Designing a minibinder against a bacterial YCII-related domain-containing protein

The site on this bacterial YCII-related domain-containing protein mixes exposed hydrophobic and aromatic side chains with acidic and basic ones. A binder has to cover the greasy parts while making up for the water it strips from the polar groups beside them. The starting point is a helical minibinder of 76 residues. All structures and binding effects described here come from computation, and none has been measured.

Target sequence: MILLLRNRATPEQLELMLQQHKFYIKTAVDLERRVLVGGGDLHYDCEQALLADGSRQENIWAASFMPATGKMIFESIVNLRPRQNRKMEILDPNIRERVSQLIMEFLGNL

Starting binder: SNEIEQKLREIEHVIKYLAGELKRAKTPAEFKKYREKFSLIIEYLEFLLKKVKDRKARRTIRRLLRKARALEEAAQ

This is the structural model for those sequences.
Amino acid sequence: MILLLRNRATPEQLELMLQQHKFYIKTAVDLERRVLVGGGDLHYDCEQALLADGSRQENIWAASFMPATGKMIFESIVNLRPRQNRKMEILDPNIRERVSQLIMEFLGNL
Amino acid sequence: SNEIEQKLREIEHVIKYLAGELKRAKTPAEFKKYREKFSLIIEYLEFLLKKVKDRKARRTIRRLLRKARALEEAAQ
């Protein structure tokens, strides 16, 4: 189930987000508004939910999160930007750290 | 294999979304933005084609390449 969160998830919400892939969550975050969307099949779906909620694409970054280990993978087509981020991975370590911190705050240690 | 199929489904959704956005583009800056996004997608699909061995996945990559190249040209 795709969920939009403005603050830390409950354990029940985390379980709903895990329904599609069982061991990891597809997620996208708005770093400016501090909003997270997680769950479902694709990072694309999470990005679309953020855009519908009023996010700007330049503030949206995607990752996959494994709650059991705290591991994150920052590869997604959502991360492509012609000048700022020319690969699927989040290249800027400051952006990657901010995304990582937001994901841990919302979904970590539940 | 399952990971490559998932990546290709996501790329196809993004290409379709950007195609819709391109139809609504009005300024030279907007056309340039979409052209550059398609160029990055093409570069990535070309990279995947060099690495992926599965024949079904390779057919999908070639189909997406044709679509992305046509859209990049339309954004000129």
């Amino acid at each position: 189930m795709i969920l939009l969160l403005r603050n830390r998830a409950t354990p029940e919400q985390l379980e709903l987000m895990l329904q599609q892939h069982k061991f990891y969550i597809k997620t996208a975050v708005d770093l400016e508004r501090r909003v997270l969307v997680g769950g479902g099949d694709l990072h694309y779906d999470c990005e679309q939910a953020l855009l519908a909620d009023g996010s700007r694409q330049e503030n949206i970054w995607a990752a996959s999160f494994m709650p059991a280990t705290g591991k994150m993978i920052f590869e997604s087509i959502v991360n492509l930007r012609p000048r700022q981020n020319r690969k699927m991975e989040i290249l800027d370590p400051n952006i990657r750290e901010r995304v990582s911190q937001l994901i841990m705050e919302f979904l970590g240690n539940l | 294999s399952n990971e490559i199929e998932q990546k290709l489904r996501e790329i196809e959704h993004v290409i379709k979304y950007l195609a819709g956005e391109l139809k609504r583009a009005k300024t030279p800056a907007e056309f340039k933005k979409y052209r550059e996004k398609f160029s990055l997608i093409i570069e990535y699909l070309e990279f995947l084609l060099k690495k992926v061995k599965d024949r079904k996945a390779r057919r999908t990559i070639r189909r997406l390449l044709r679509k992305a190249r046509a859209l990049e040209e339309a954004a000129q």

Each variant is made from the best design so far, called the baseline, and compared with it. Replacements are always in the binder.

E10V replaces a first-helix glutamate that lies against target L42, H43, Y44 and I77 and hydrogen bonds to the backbone of H43 and Y44. Predicted affinity falls sharply, and no reliable bound arrangement emerges. Valine's side chain cannot accept hydrogen bonds, which is the likely problem.

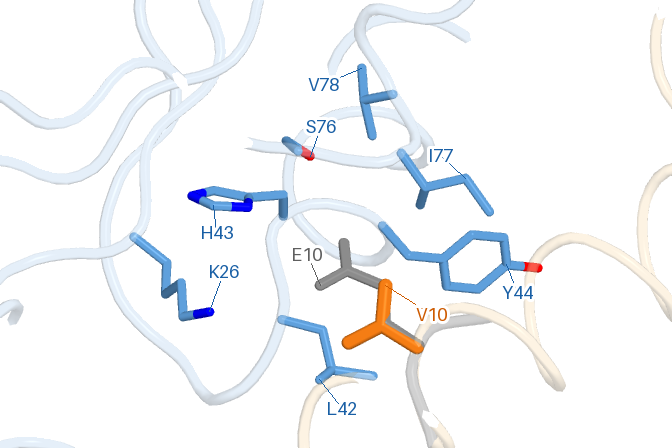
E10V, with the old side chain in gray, the new one in orange, and target residues including L42, H43 and Y44 in blue. Here and below, any dashes link polar atoms that lie close in one sampled model; some don't hold up in repeat predictions, and the text doesn't count them.

L40K changes a second-helix leucine that rests on target loop residues L80, R81, P82 and R86. The variant is predicted to bind much more weakly and cannot be placed with confidence. Lysine probably gives up hydrophobic packing while bringing positive charge near two arginines.

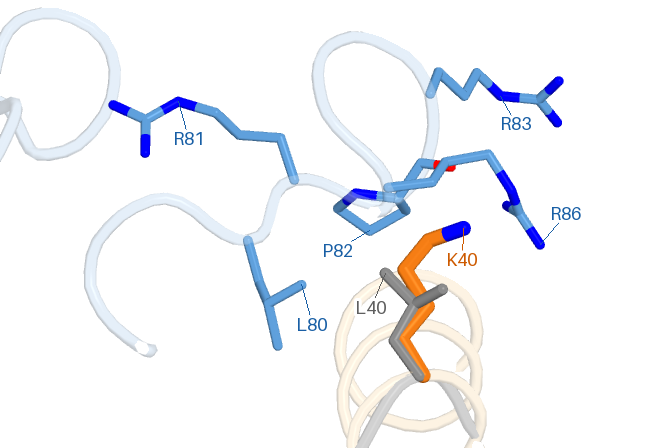
L40K beside target L80, R81, P82, R83 and R86.

Y17L replaces a first-helix tyrosine touching target Y44 and Q48. The result is a large fall in predicted affinity. Leucine keeps only the contact with target Y44, and the binder shifts, gaining some contacts but losing others, including the bond from its E10 to the target H43 backbone. The ring may help set how the helix lies.

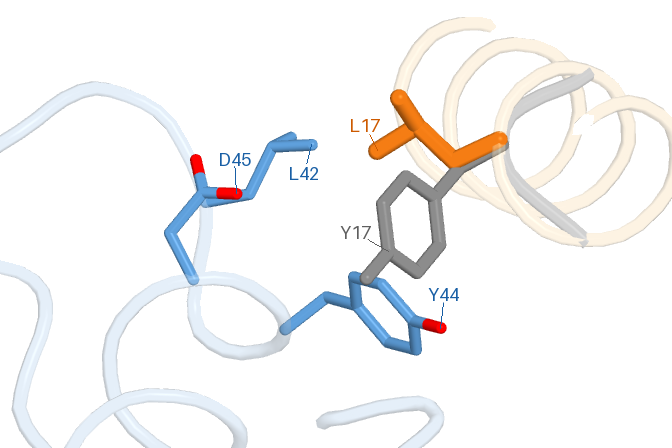
Y17L with target L42, Y44 and D45.

E10L puts leucine in place of the glutamate that bonds to the target backbone at H43 and Y44. Predicted affinity drops steeply, leaving no dependable model of the complex. A longer hydrophobic group than valine apparently cannot replace the carboxylate either.

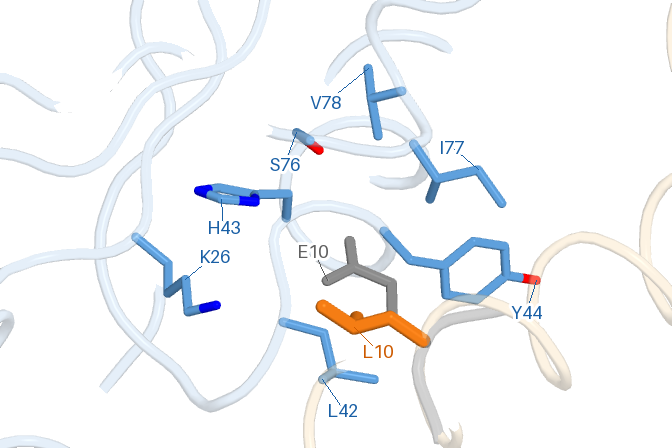
E10L among target K26, L42, H43, Y44 and I77.

I11Y exchanges a first-helix isoleucine that contacts target I77. Predicted affinity rises, and this becomes the baseline. Tyrosine retains I77 and also reaches target M88, so the gain plausibly comes from covering more hydrophobic surface. Methionine is often a good partner for an aromatic ring.

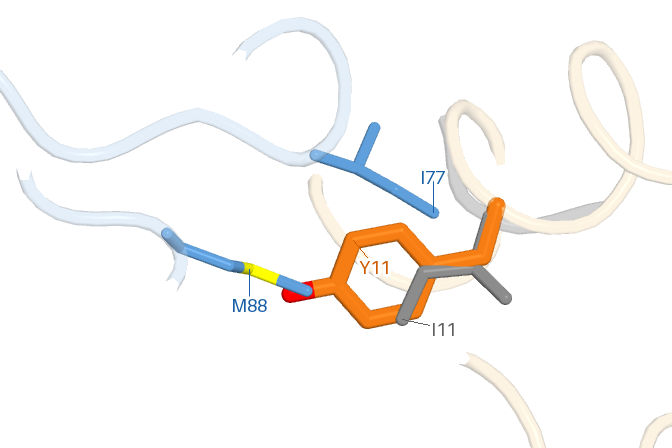
I11Y next to target I77 and M88.

E36R reverses the charge of a second-helix glutamate that touches target P82 and forms a salt bridge with target R83. Binding is predicted to be far weaker, with no trustworthy placement of the binder. An attraction has presumably become a repulsion beside this arginine-rich loop.

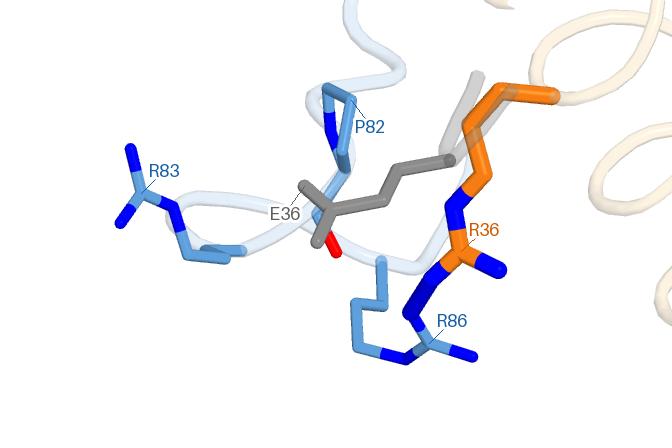
E36R with target P82, R83 and R86.

E10Y swaps the glutamate held against target L42, H43, Y44 and I77 for an aromatic residue. Predicted affinity falls a long way, and the binding geometry becomes uncertain. Tyrosine can hydrogen bond, but its bulky, neutral side chain is probably a poor mimic of a carboxylate.

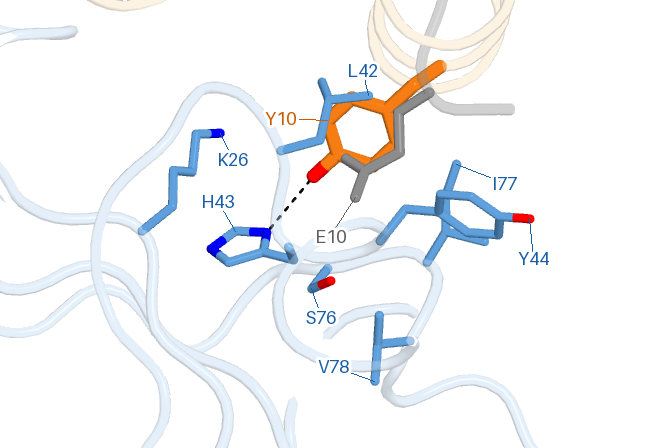
E10Y near target K26, L42, H43, Y44 and I77.

H13V alters a first-helix histidine lying against target L42 and Y44. Predicted affinity is about the same, so the baseline stays. Valine touches both residues, suggesting that the imidazole is dispensable. Binder Q6 loses its bond to target K26, and binder Y17 its contact with target Q48, at no evident net cost.

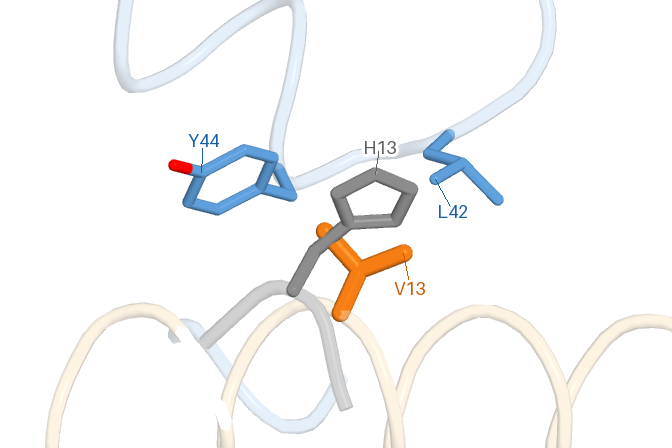
H13V beside target L42 and Y44.

Y17A removes the ring that meets target Y44 and Q48. This variant is predicted to bind more weakly. Alanine still touches target Y44, but binder E10 no longer packs against that residue. This again suggests that the tyrosine helps seat the helix, though the contacts do not clearly explain why alanine costs less than leucine.

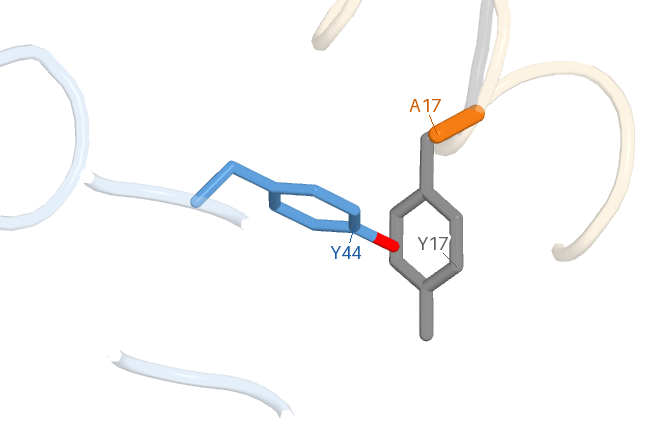
Y17A with target Y44.

E10T substitutes a small polar residue for the glutamate bonded to the backbone of target H43 and Y44. Predicted affinity falls heavily, and no convincing complex forms in the model. Threonine has a hydroxyl, but it lacks the charge and is probably too short.

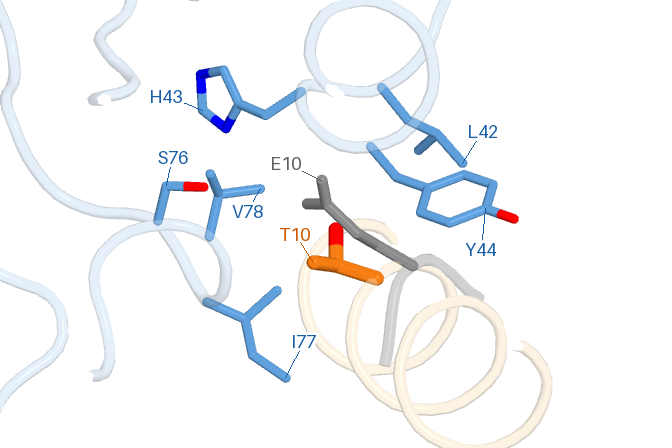
E10T with target L42, H43, Y44 and I77.

H13N puts an amide where histidine contacts target L42 and Y44. The prediction is for much weaker binding. Asparagine only grazes target D41 and L42, while binder E10 loses both its packing and its backbone bond with target H43. A polar group beside a hydrophobic patch may unsettle the neighboring glutamate's fit.

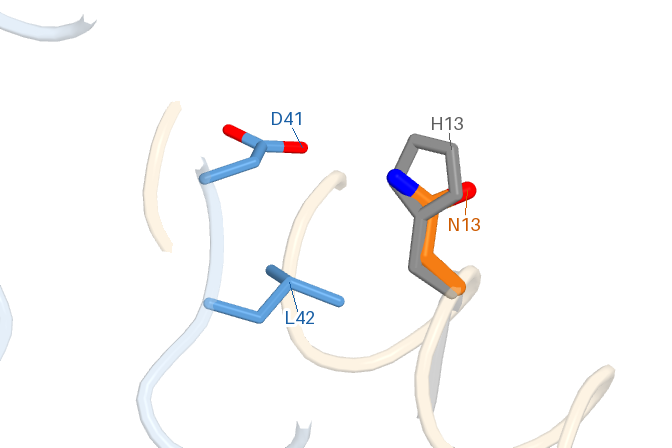
H13N near target D41 and L42.

H13G deletes that same side chain from its place against target L42 and Y44. The variant is predicted to bind more tightly and becomes the baseline, now carrying I11Y and H13G. Glycine hardly meets target Y44, but binder R9 gains contact with target L42, binder Y17 reaches target L51, and binder E10 adds a salt bridge to target K26 while keeping both backbone bonds. Some packing by binder E10 and V14 is lost.

The extra room may let the helix settle differently, outweighing glycine's usual cost to helix stability. The new salt bridge cannot be the whole explanation, since it also appears with Y17L, Y17A and H13N.

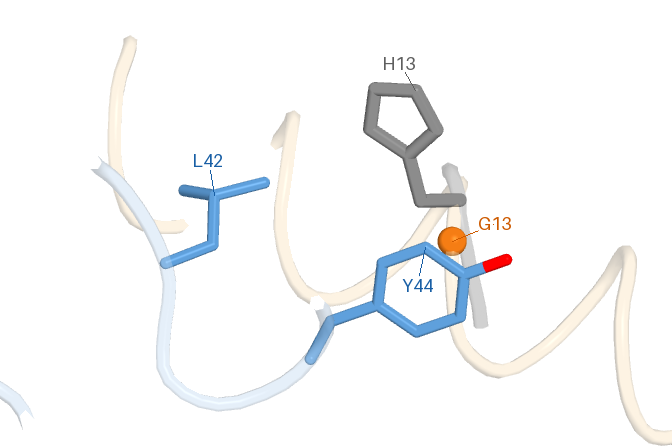
H13G with target L42 and Y44.

E10D shortens the glutamate that now pairs with target K26, touches L42 and H43, and bonds to the H43 and Y44 backbone. Predicted affinity falls sharply. Aspartate keeps the salt bridge and the L42 contact, but loses the backbone bonds and sits near the like charge of target D41, and the binder shifts. Taken with the other replacements here, this suggests that the position needs both a carboxylate and glutamate's reach.

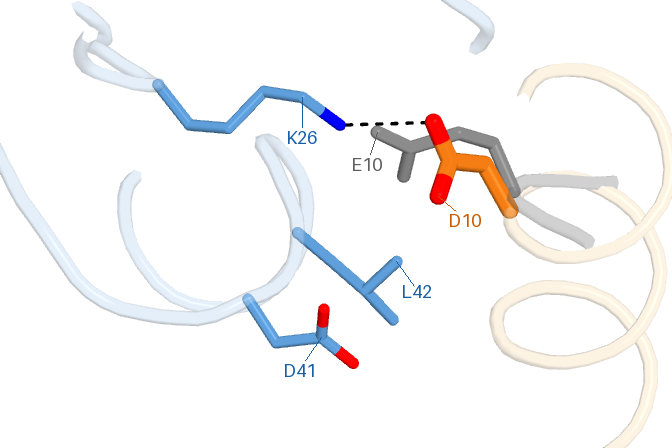
E10D beside target K26, D41 and L42.

K33W replaces a second-helix lysine that just brushes target P82. Predicted affinity is essentially unchanged, and the replacement is not kept. Tryptophan rests on the proline, and binder K37 gains packing and a backbone hydrogen bond with target L80. These additions may be too peripheral to matter.

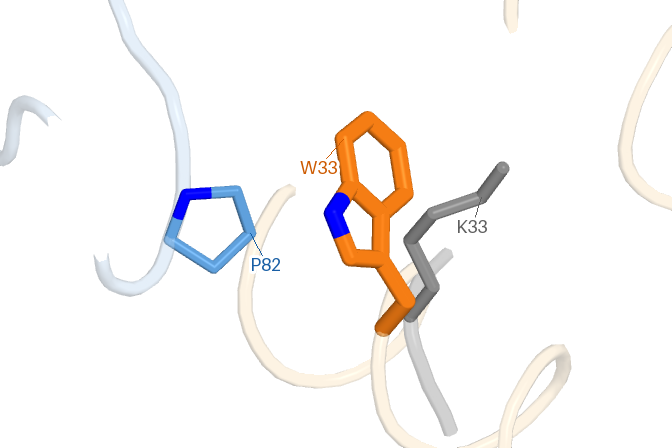
K33W next to target P82.

Q6L changes a first-helix glutamine that hydrogen bonds to target Y24 and K26. The variant is predicted to bind far more weakly. Leucine lies against Y24 but makes neither bond, so a polar group seems to suit this spot. Since H13V loses the K26 bond harmlessly, that bond alone probably does not account for the fall.

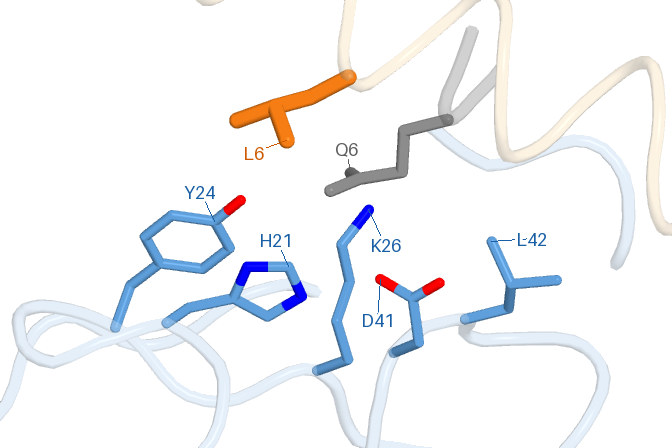
Q6L among target H21, Y24, K26, D41 and L42.

R35A trims a second-helix arginine with no persistent target contact. Predicted affinity holds roughly steady, and the baseline is retained. Alanine makes no lasting contact either, as expected for a position outside the interface.

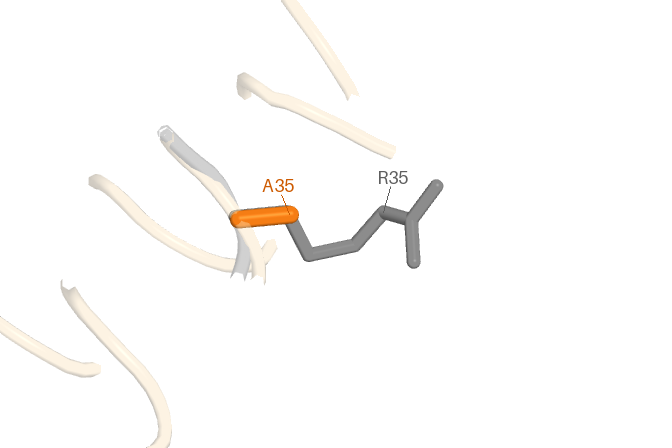
R35A on the binder, with no target residue close enough to draw.

Y11I restores the original isoleucine in place of the tyrosine touching target I77 and M88. Predicted affinity falls. Isoleucine reaches only I77, and binder L40 and Y44 lose contact with target L80, as does binder I41 with target I77. The tyrosine's advantage thus appears to persist alongside binder G13.

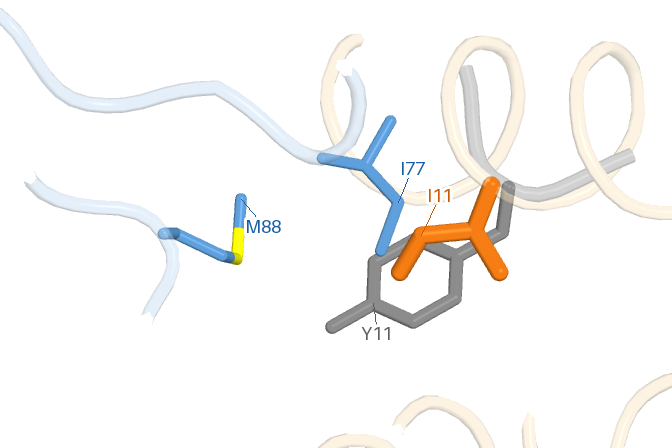
Y11I with target I77 and M88.

Y11L substitutes leucine for the tyrosine spanning target I77 and M88. Much weaker binding is predicted. Leucine also misses M88, binder I41 and Y44 lose the same contacts, and binder E3 comes near the negative charge of target E75. The ring's reach likely matters in both cases, and that repulsion may explain the larger loss here.

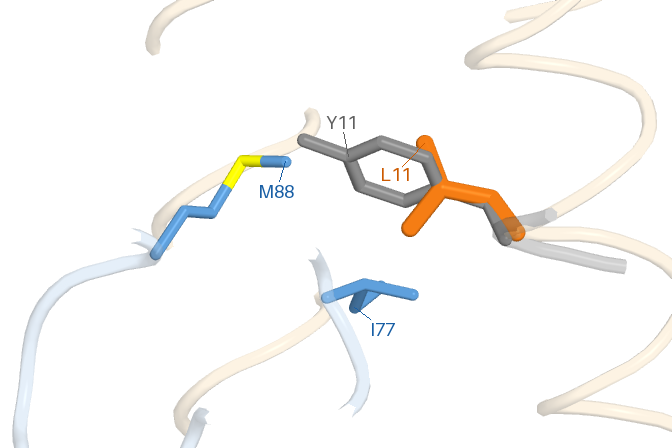
Y11L beside target I77 and M88.

The best design overall carries I11Y and H13G. It is predicted to bind far more tightly than the starting binder, with a confidently modelled interface.

Final binder: SNEIEQKLREYEGVIKYLAGELKRAKTPAEFKKYREKFSLIIEYLEFLLKKVKDRKARRTIRRLLRKARALEEAAQ

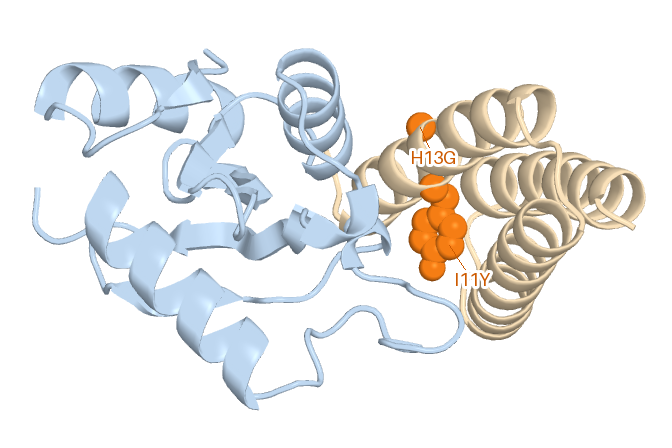
The final complex, with the target in pale blue, the binder in pale orange, and the changed positions, I11Y and H13G, as orange spheres.

For this target, the predictions favor a glutamate at binder position 10 that reaches the backbone of target H43 and Y44, supported by a hydrogen-bonding glutamine at position 6. They favor tyrosine at 11 to span target I77 and M88, and tyrosine over smaller residues at 17. At position 13, glycine does best, histidine and valine are comparable, and asparagine is one to avoid. The salt bridges from binder K7 to target E75 and binder R9 to target D41 remain in the final model, though no variant tests them directly.

On the second helix, the predictions favor a hydrophobic leucine at 40 and an acidic glutamate at 36 against the target's arginine-rich loop, while the replacements at 33 and 35 make little difference. They argue against positive charge at 36 or 40, aliphatic residues in place of the tyrosines at 11 and 17, leucine at 6, and even a conservative shortening of binder E10.